Nanobody recognition of an S1 motif domain-containing protein

The target is an S1 motif domain-containing protein from Lentzea.

Target sequence: MPVWFRRQPRYGPGVDEDQQRWERFSAHLELGQRFTGTVVLVPRPGAIGVFVDLGLPFGGFVDVLRLPREVERWPQVGTVTTFEVVWFDDRQQIRLKPLDPAYCA

Starting nanobody, numbered sequentially along its chain: QVQLQESGGGLVQPGGSLRLSCAASGTISSYRPMGWYRQAPGKERELVASIYNDDITEYAESVEGRFTISRDNVKNTLYLQMNSLKPEDTAMYYCRDYFTGSWGQGTQVTVSS

This is the structural model for those sequences.
Amino acid sequence: MPVWFRRQPRYGPGVDEDQQRWERFSAHLELGQRFTGTVVLVPRPGAIGVFVDLGLPFGGFVDVLRLPREVERWPQVGTVTTFEVVWFDDRQQIRLKPLDPAYCA
Amino acid sequence: QVQLQESGGGLVQPGGSLRLSCAASGTISSYRPMGWYRQAPGKERELVASIYNDDITEYAESVEGRFTISRDNVKNTLYLQMNSLKPEDTAMYYCRDYFTGSWGQGTQVTVSS
């Protein structure tokens, strides 16, 4: 394999295509937009936040500051609920807050 | 679909070091939650280290201060630097993409004199 070329690169054009796909997708994403999603990971209840599958090639994240202080009120893995977009940038992640009062800060 | 391939395992003496790599076929951004797990024979698979948003990391108590998780978004690769290895670190090591739940095939680490 030539030094400057790799037949199956782990970076380069494939990474650039993912970023371009994100840029095209996020050009139509709006603050306040709503999604139904499934909580797929709660790394440390009471800290960090929760990760959400939105049925998109891009994941969602709810920061701990958008969740109740009472840990027992956090959505659990497998919870399906609605979320609102609060932020996004070039980092391929949609920042969310929950809309159901049961899960709001 | 993310496919994961671990490498870098091997036989090492106590006190030695190894660096594990996990190559991904899809994007591993700095925001994607990922981690390393290990499984010794006859035991359940256990969490070793996790990396989250903005390089927030967590470690099992048994490895904290000795192991370091990191990633290279350009190379789409997750790493586990293992220093001061002990016989109890002997296990098959797996990387995991938490978003999809995908696992790699594993790489064997054996710490023996």

Every structure described here, and every gain, loss or tie, is computed rather than measured.

1. The first candidate has phenylalanine in place of binder Tyr52 and leucine in place of Phe99. Tyr52 rests on target Leu41, Pro43, Ile48 and Phe51, and Phe99 on target Asp53 and Gly59. Against the starting baseline, its predicted binding is judged worse. No reliable pose emerges, and neither edit can be singled out.

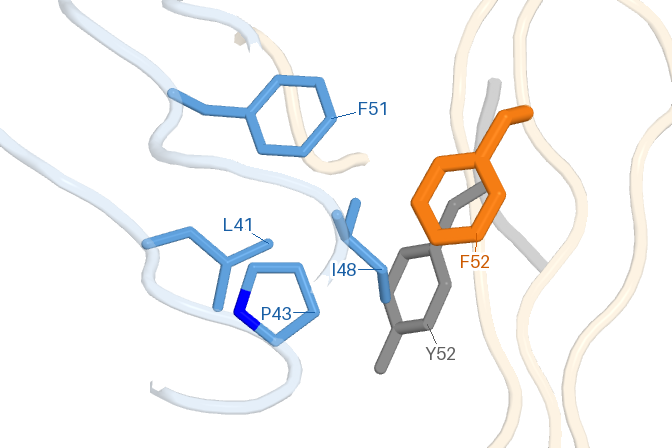
Phenylalanine in place of Tyr52 near target Leu41, Pro43, Ile48 and Phe51, with the old side chain gray, the new one orange and target residues blue. Dashes in these pictures mark polar contacts in a single prediction; only those that persist from model to model count as bonds in the text.

2. Glutamate takes the place of Asn53, a CDR2 residue that touches target Phe51 and Phe61 and hydrogen-bonds to Gln93. The predicted outcome is a less stable complex. The candidate's placement is uncertain, but a charge may be poorly suited to these aromatic neighbours.

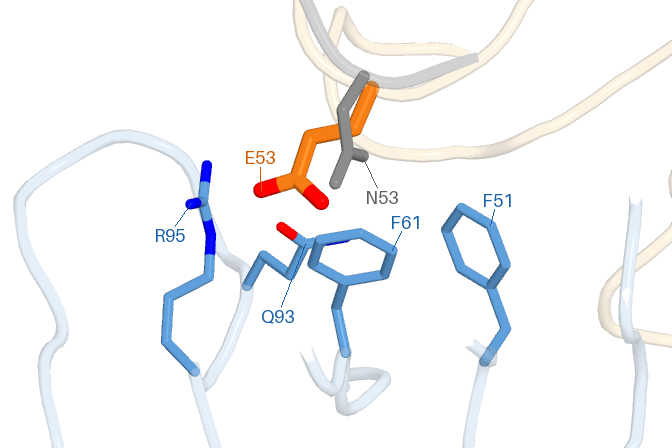
Glutamate in place of Asn53, laid onto the earlier pose, with target Phe51, Phe61 and Gln93.

3. Isoleucine stands in place of Phe99, which lies in CDR3 against target Asp53 and Gly59. With this edit, engagement is expected to be greatly enhanced, and the candidate becomes the baseline. Ile99 meets target Phe51 and Gly59, suggesting that its compact, branched shape fits these strands better than a ring.

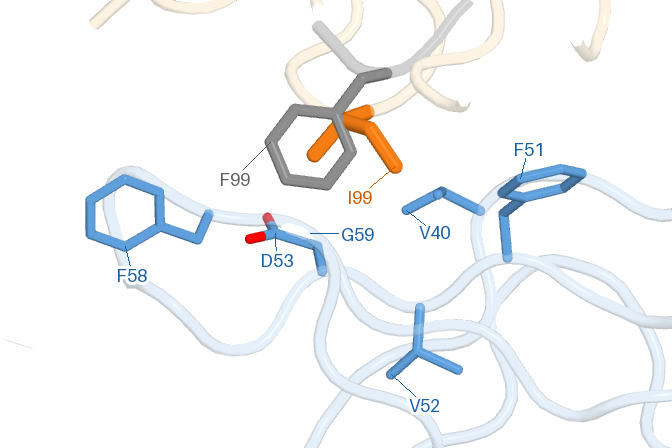
Isoleucine in place of Phe99, with target Phe51, Asp53 and Gly59.

4. This candidate has tryptophan in place of Tyr31 in CDR1. The tyrosine lies against target Arg91 and Gln93, hydrogen-bonding to the former and, through its backbone, to the latter. The edit leaves a weaker predicted binder. Trp31 touches target Phe51 and Gln93 without those bonds, which may explain the decline; binder Tyr52 also loses target Leu41.

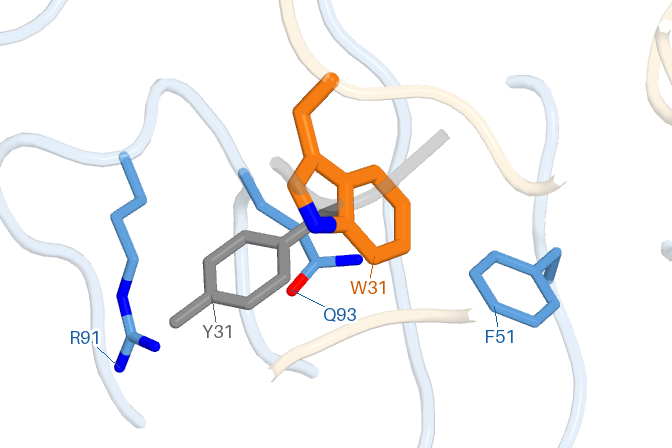
Tryptophan in place of Tyr31, with the old binder laid onto the new pose beside target Phe51, Arg91 and Gln93.

5. Threonine takes the place of binder Arg32, which hydrogen-bonds to the backbone of target Pro57. In the predictions, this candidate performs worse than the baseline. Thr32 makes no lasting contact, probably because it is too short to reach that loop.

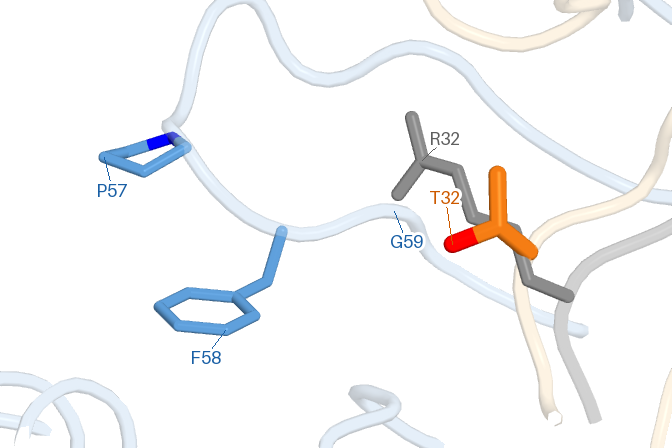
Threonine in place of Arg32, with target Pro57, Phe58 and Gly59.

6. Tyrosine stands in place of the same Arg32, the partner of target Pro57. Compared with the baseline, modelled binding is judged far worse. Tyr32 only grazes Pro57 and the binder shifts, suggesting that a rigid ring cannot reproduce the bond made by flexible arginine.

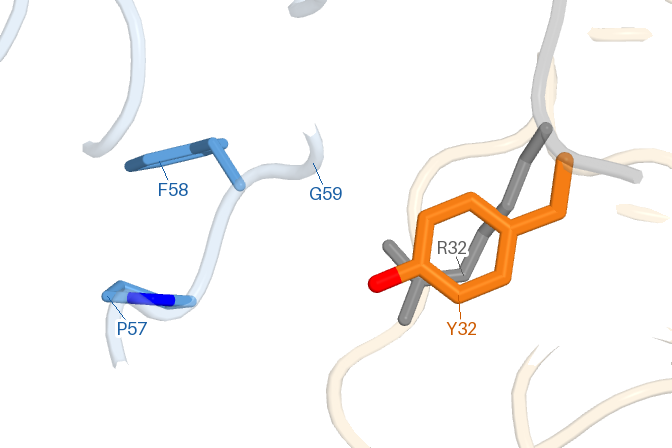
Tyrosine in place of Arg32, with target Pro57, Phe58 and Gly59.

7. The edit is tyrosine in place of Glu58, a CDR2 residue salt-bridged to target Arg44. The computed outcome is a greatly destabilized complex. Tyr58 finds no stable partner and the binder sits differently, as might follow if the charge pair helps to orient it.

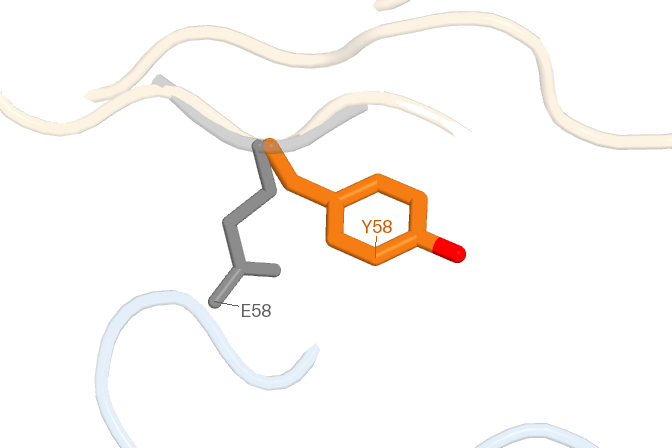
Tyrosine in place of Glu58, with the old binder laid onto the new pose and no target residue close enough to draw.

8. Glycine takes the place of binder Asn53, which has no persistent target contact in this baseline. If the binder adopts it, engagement is expected to be severely impaired. No dependable pose results. Contacts do not explain the loss, though glycine may loosen CDR2.

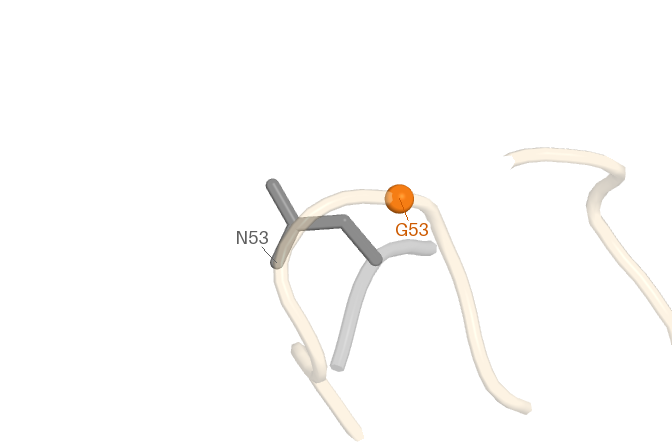
Glycine in place of Asn53, with no target residue near enough to show.

9. This candidate has phenylalanine in place of binder Gly26, which brushes target Asp18, and arginine in place of Tyr98, which rests on target Leu41. Together they leave a weaker predicted binder. Both contacts persist, so the cause is unclear, although a charge beside leucine may be unfavorable.

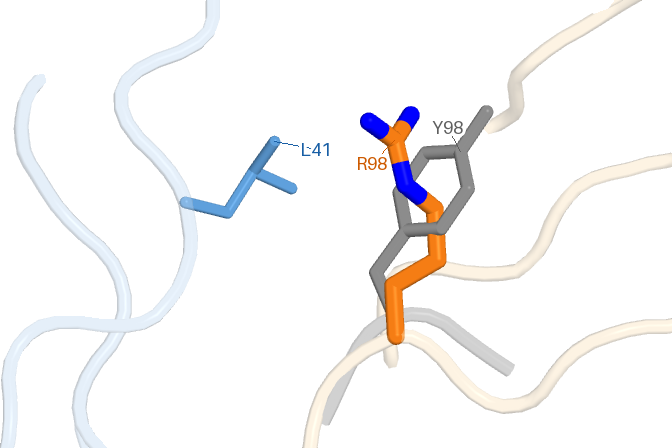
Arginine in place of Tyr98, with target Leu41.

10. Glycine stands in place of Thr100, a CDR3 residue with no regular target partner. The candidate is predicted to perform far better than the baseline and replaces it. The Gly100 backbone hydrogen-bonds to target Asp53, perhaps because removing the side chain lets the loop turn or approach more closely. The gain comes even though binder Tyr31 loses its bond to target Arg91, and binder Pro33 and Tyr52 lose target Leu41.

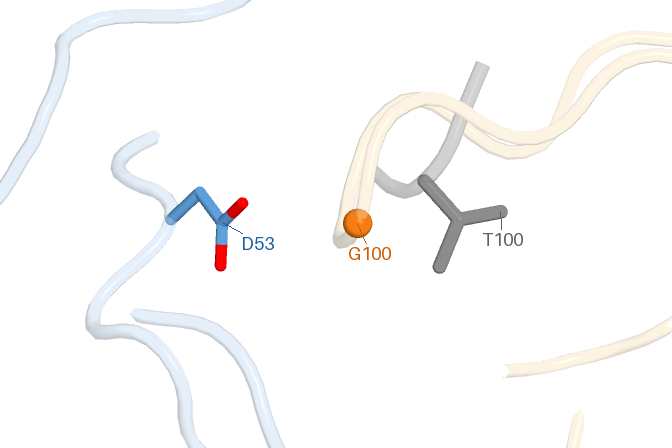
Glycine in place of Thr100, with target Asp53.

11. Threonine takes the place of binder Asn53, which now touches target Phe51 and hydrogen-bonds to Gln93. Set against the baseline, computed binding is judged far worse. Thr53 keeps the Phe51 contact but not the bond, which may need asparagine's amide. Binder Gly100 also loses its bond to target Asp53, while binder Pro33 and Tyr52 regain target Leu41.

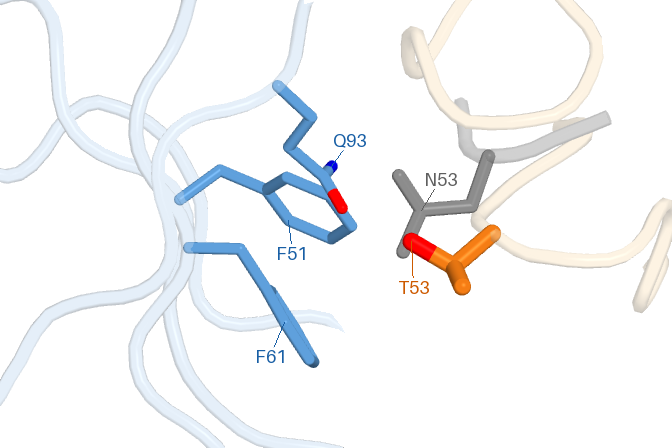
Threonine in place of Asn53, with target Phe51, Phe61 and Gln93.

12. The edit is glutamate in place of binder Tyr31, which lies against target Arg91 and Gln93 and bonds to Gln93 through its backbone. The predicted outcome is a much less stable complex. Glu31 holds no contact and the pose changes. The ring's packing apparently matters more than an opposite charge offered to Arg91.

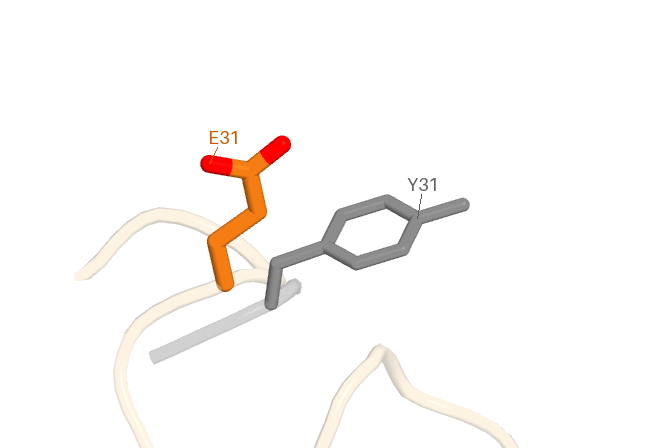
Glutamate in place of Tyr31, with the old binder laid onto the new pose and no target residue within drawing range.

13. Aspartate stands in place of binder Tyr98, which covers target Val40 and Leu41. With this edit, engagement is expected to be impaired. Asp98 retains only Leu41, and binder Gly100 loses its bond to target Asp53, although binder Pro33 regains Leu41. A small acid probably suits this nonpolar patch poorly.

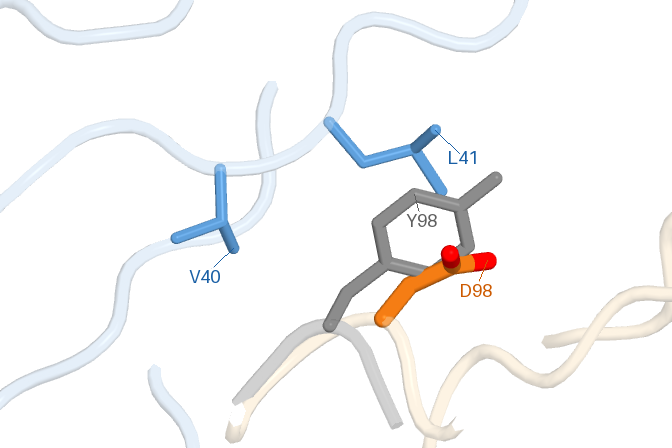
Aspartate in place of Tyr98, with target Val40 and Leu41.

14. This candidate has glutamine in place of binder Glu58, salt-bridged to target Arg44, and phenylalanine in place of Ile99, which touches target Gly59. The edits leave a far weaker predicted binder. In a shifted pose, Gln58 trades the salt bridge for hydrogen bonds to the backbone of target Val42 and Pro43. Phe99 meets target Phe51, Gln92 and Gln93 and bonds backbone to backbone with Gly59. Other contacts form too, but binder Thr27 and Tyr31 lose target Asp18 and Gln93, respectively. The new contacts seem not to repay the losses, and neither edit can be blamed alone.

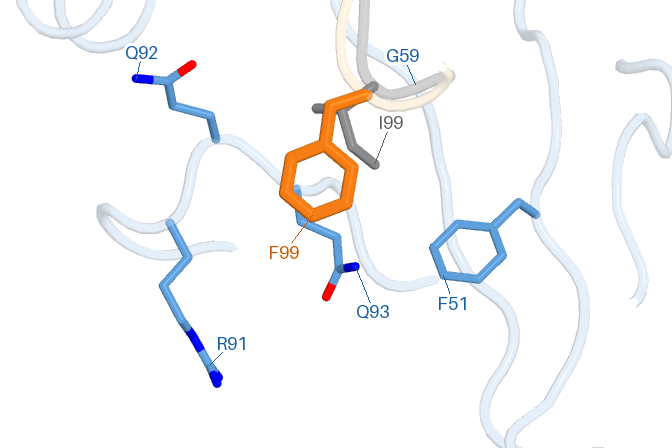
Phenylalanine in place of Ile99, with the old binder laid onto the new pose beside target Phe51, Gly59, Gln92 and Gln93.

15. Aspartate takes the place of binder Glu58, the partner of target Arg44, and phenylalanine that of Tyr98, which covers target Val40 and Leu41. The candidate is predicted to perform better than the baseline, and both edits are kept. Asp58 preserves the salt bridge and also packs against Arg44, which gains hydrogen bonds with binder Tyr52 and the Thr57 backbone. Phe98 retains both nonpolar contacts. The shorter acid may draw Arg44 toward CDR2, but the credit cannot be divided between the edits.

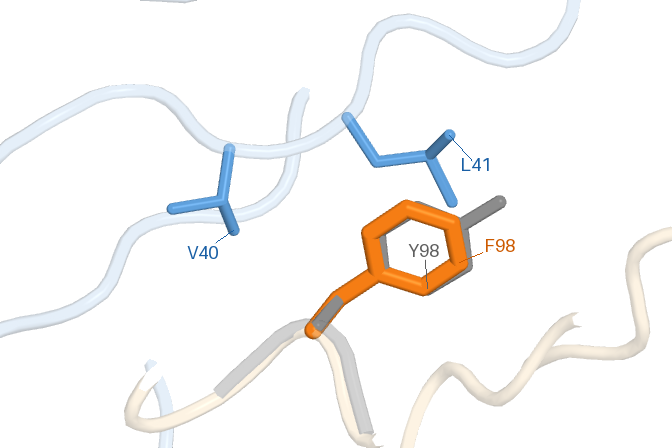
Phenylalanine in place of Tyr98, with target Val40 and Leu41.

16. The edits are leucine in place of binder Tyr52 and alanine in place of Gly100. Tyr52 touches target Pro43, Ile48 and Phe51 and hydrogen-bonds to Arg44, while the Gly100 backbone bonds to target Asp53. Relative to the baseline, modelled binding is judged far worse. In a different pose, Leu52 meets target Ile48 and Phe61, and Ala100 has no consistent partner. The lost ring, the added methyl group or both could be responsible.

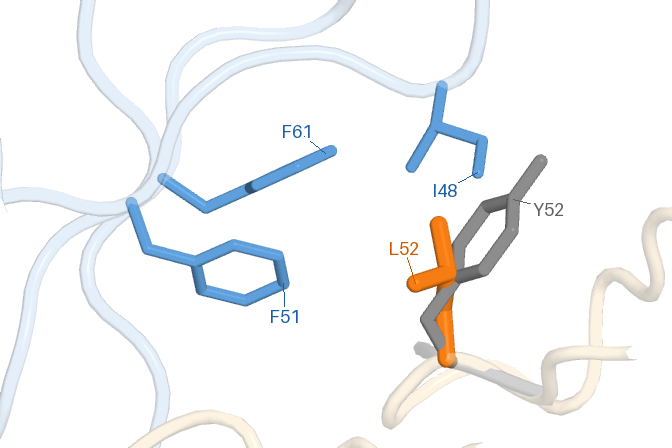
Leucine in place of Tyr52, with the old binder laid onto the new pose beside target Ile48, Phe51 and Phe61.

17. Valine stands in place of binder Ile56, which only skims target Arg44 and Ile48. The computed outcome is a complex of about equal stability, and the baseline keeps isoleucine. Val56 still brushes Arg44, suggesting a peripheral position that tolerates a small trim.

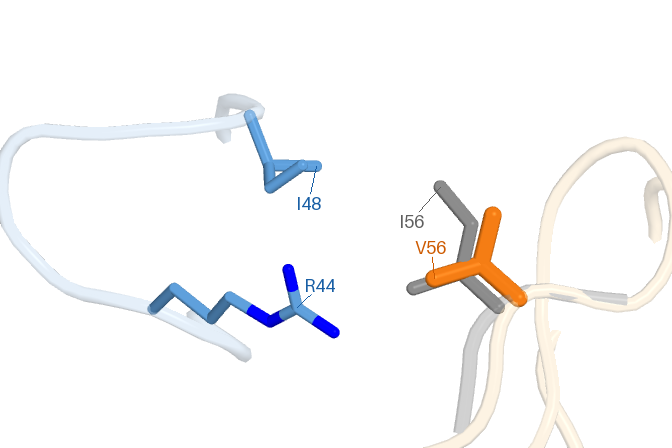
Valine in place of Ile56, with target Arg44 and Ile48.

18. Serine takes the place of Pro33, which sits in CDR1 against target Phe51. If the binder takes on this edit, engagement is expected to be greatly impaired. The candidate cannot be placed reliably. Proline may supply both a nonpolar surface and a backbone restraint that serine lacks.

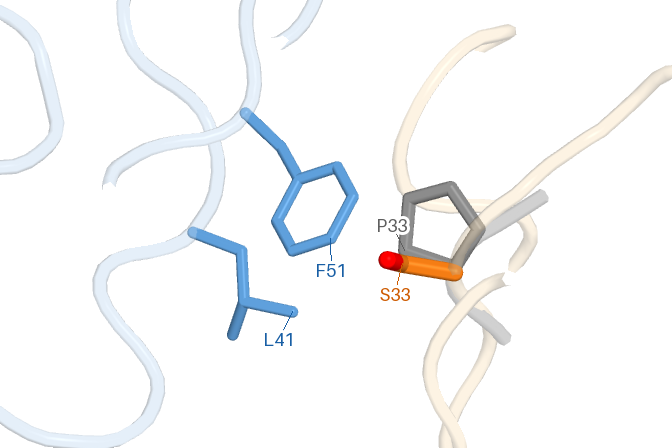
Serine in place of Pro33, laid onto the earlier pose, with target Leu41 and Phe51.

The best design overall is candidate 15, which differs from the start by Asp58, Phe98, Ile99 and Gly100. Its predicted binding is far better than the starting nanobody's, and its interface is modelled with confidence.

Final sequence: QVQLQESGGGLVQPGGSLRLSCAASGTISSYRPMGWYRQAPGKERELVASIYNDDITDYAESVEGRFTISRDNVKNTLYLQMNSLKPEDTAMYYCRDFIGGSWGQGTQVTVSS

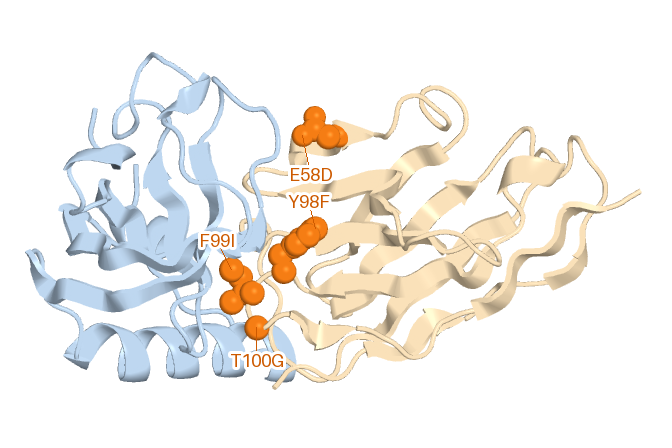
The whole final complex, with the target pale blue, the binder pale orange and side chains that differ from the start as orange spheres.

Against the target's strands, the predictions favor a nonpolar, compact CDR3: an aromatic ring at binder position 98 over target Val40 and Leu41, isoleucine at 99 against target Gly59, and glycine at 100 offering its backbone to target Asp53. The last two each bring a large predicted gain as single edits.

In CDR2, they favor an acid at 58 for target Arg44, best as aspartate alongside binder Phe98. They also favor keeping Tyr52 against target Pro43, Ile48 and Phe51, and Asn53 beside target Phe51 and Gln93. In CDR1, they favor keeping Tyr31 for target Arg91 and Gln93, Arg32 for the backbone of target Pro57, and Pro33 for target Phe51. Binder Thr27 hydrogen-bonds to target Asp18 and Arg21, though its importance is untested.

The predictions argue against replacing binder residues 31 to 33 or 53, removing the charge at 58, or introducing one at 98. Extra contacts are a poor guide by themselves, especially when they come with a displaced pose.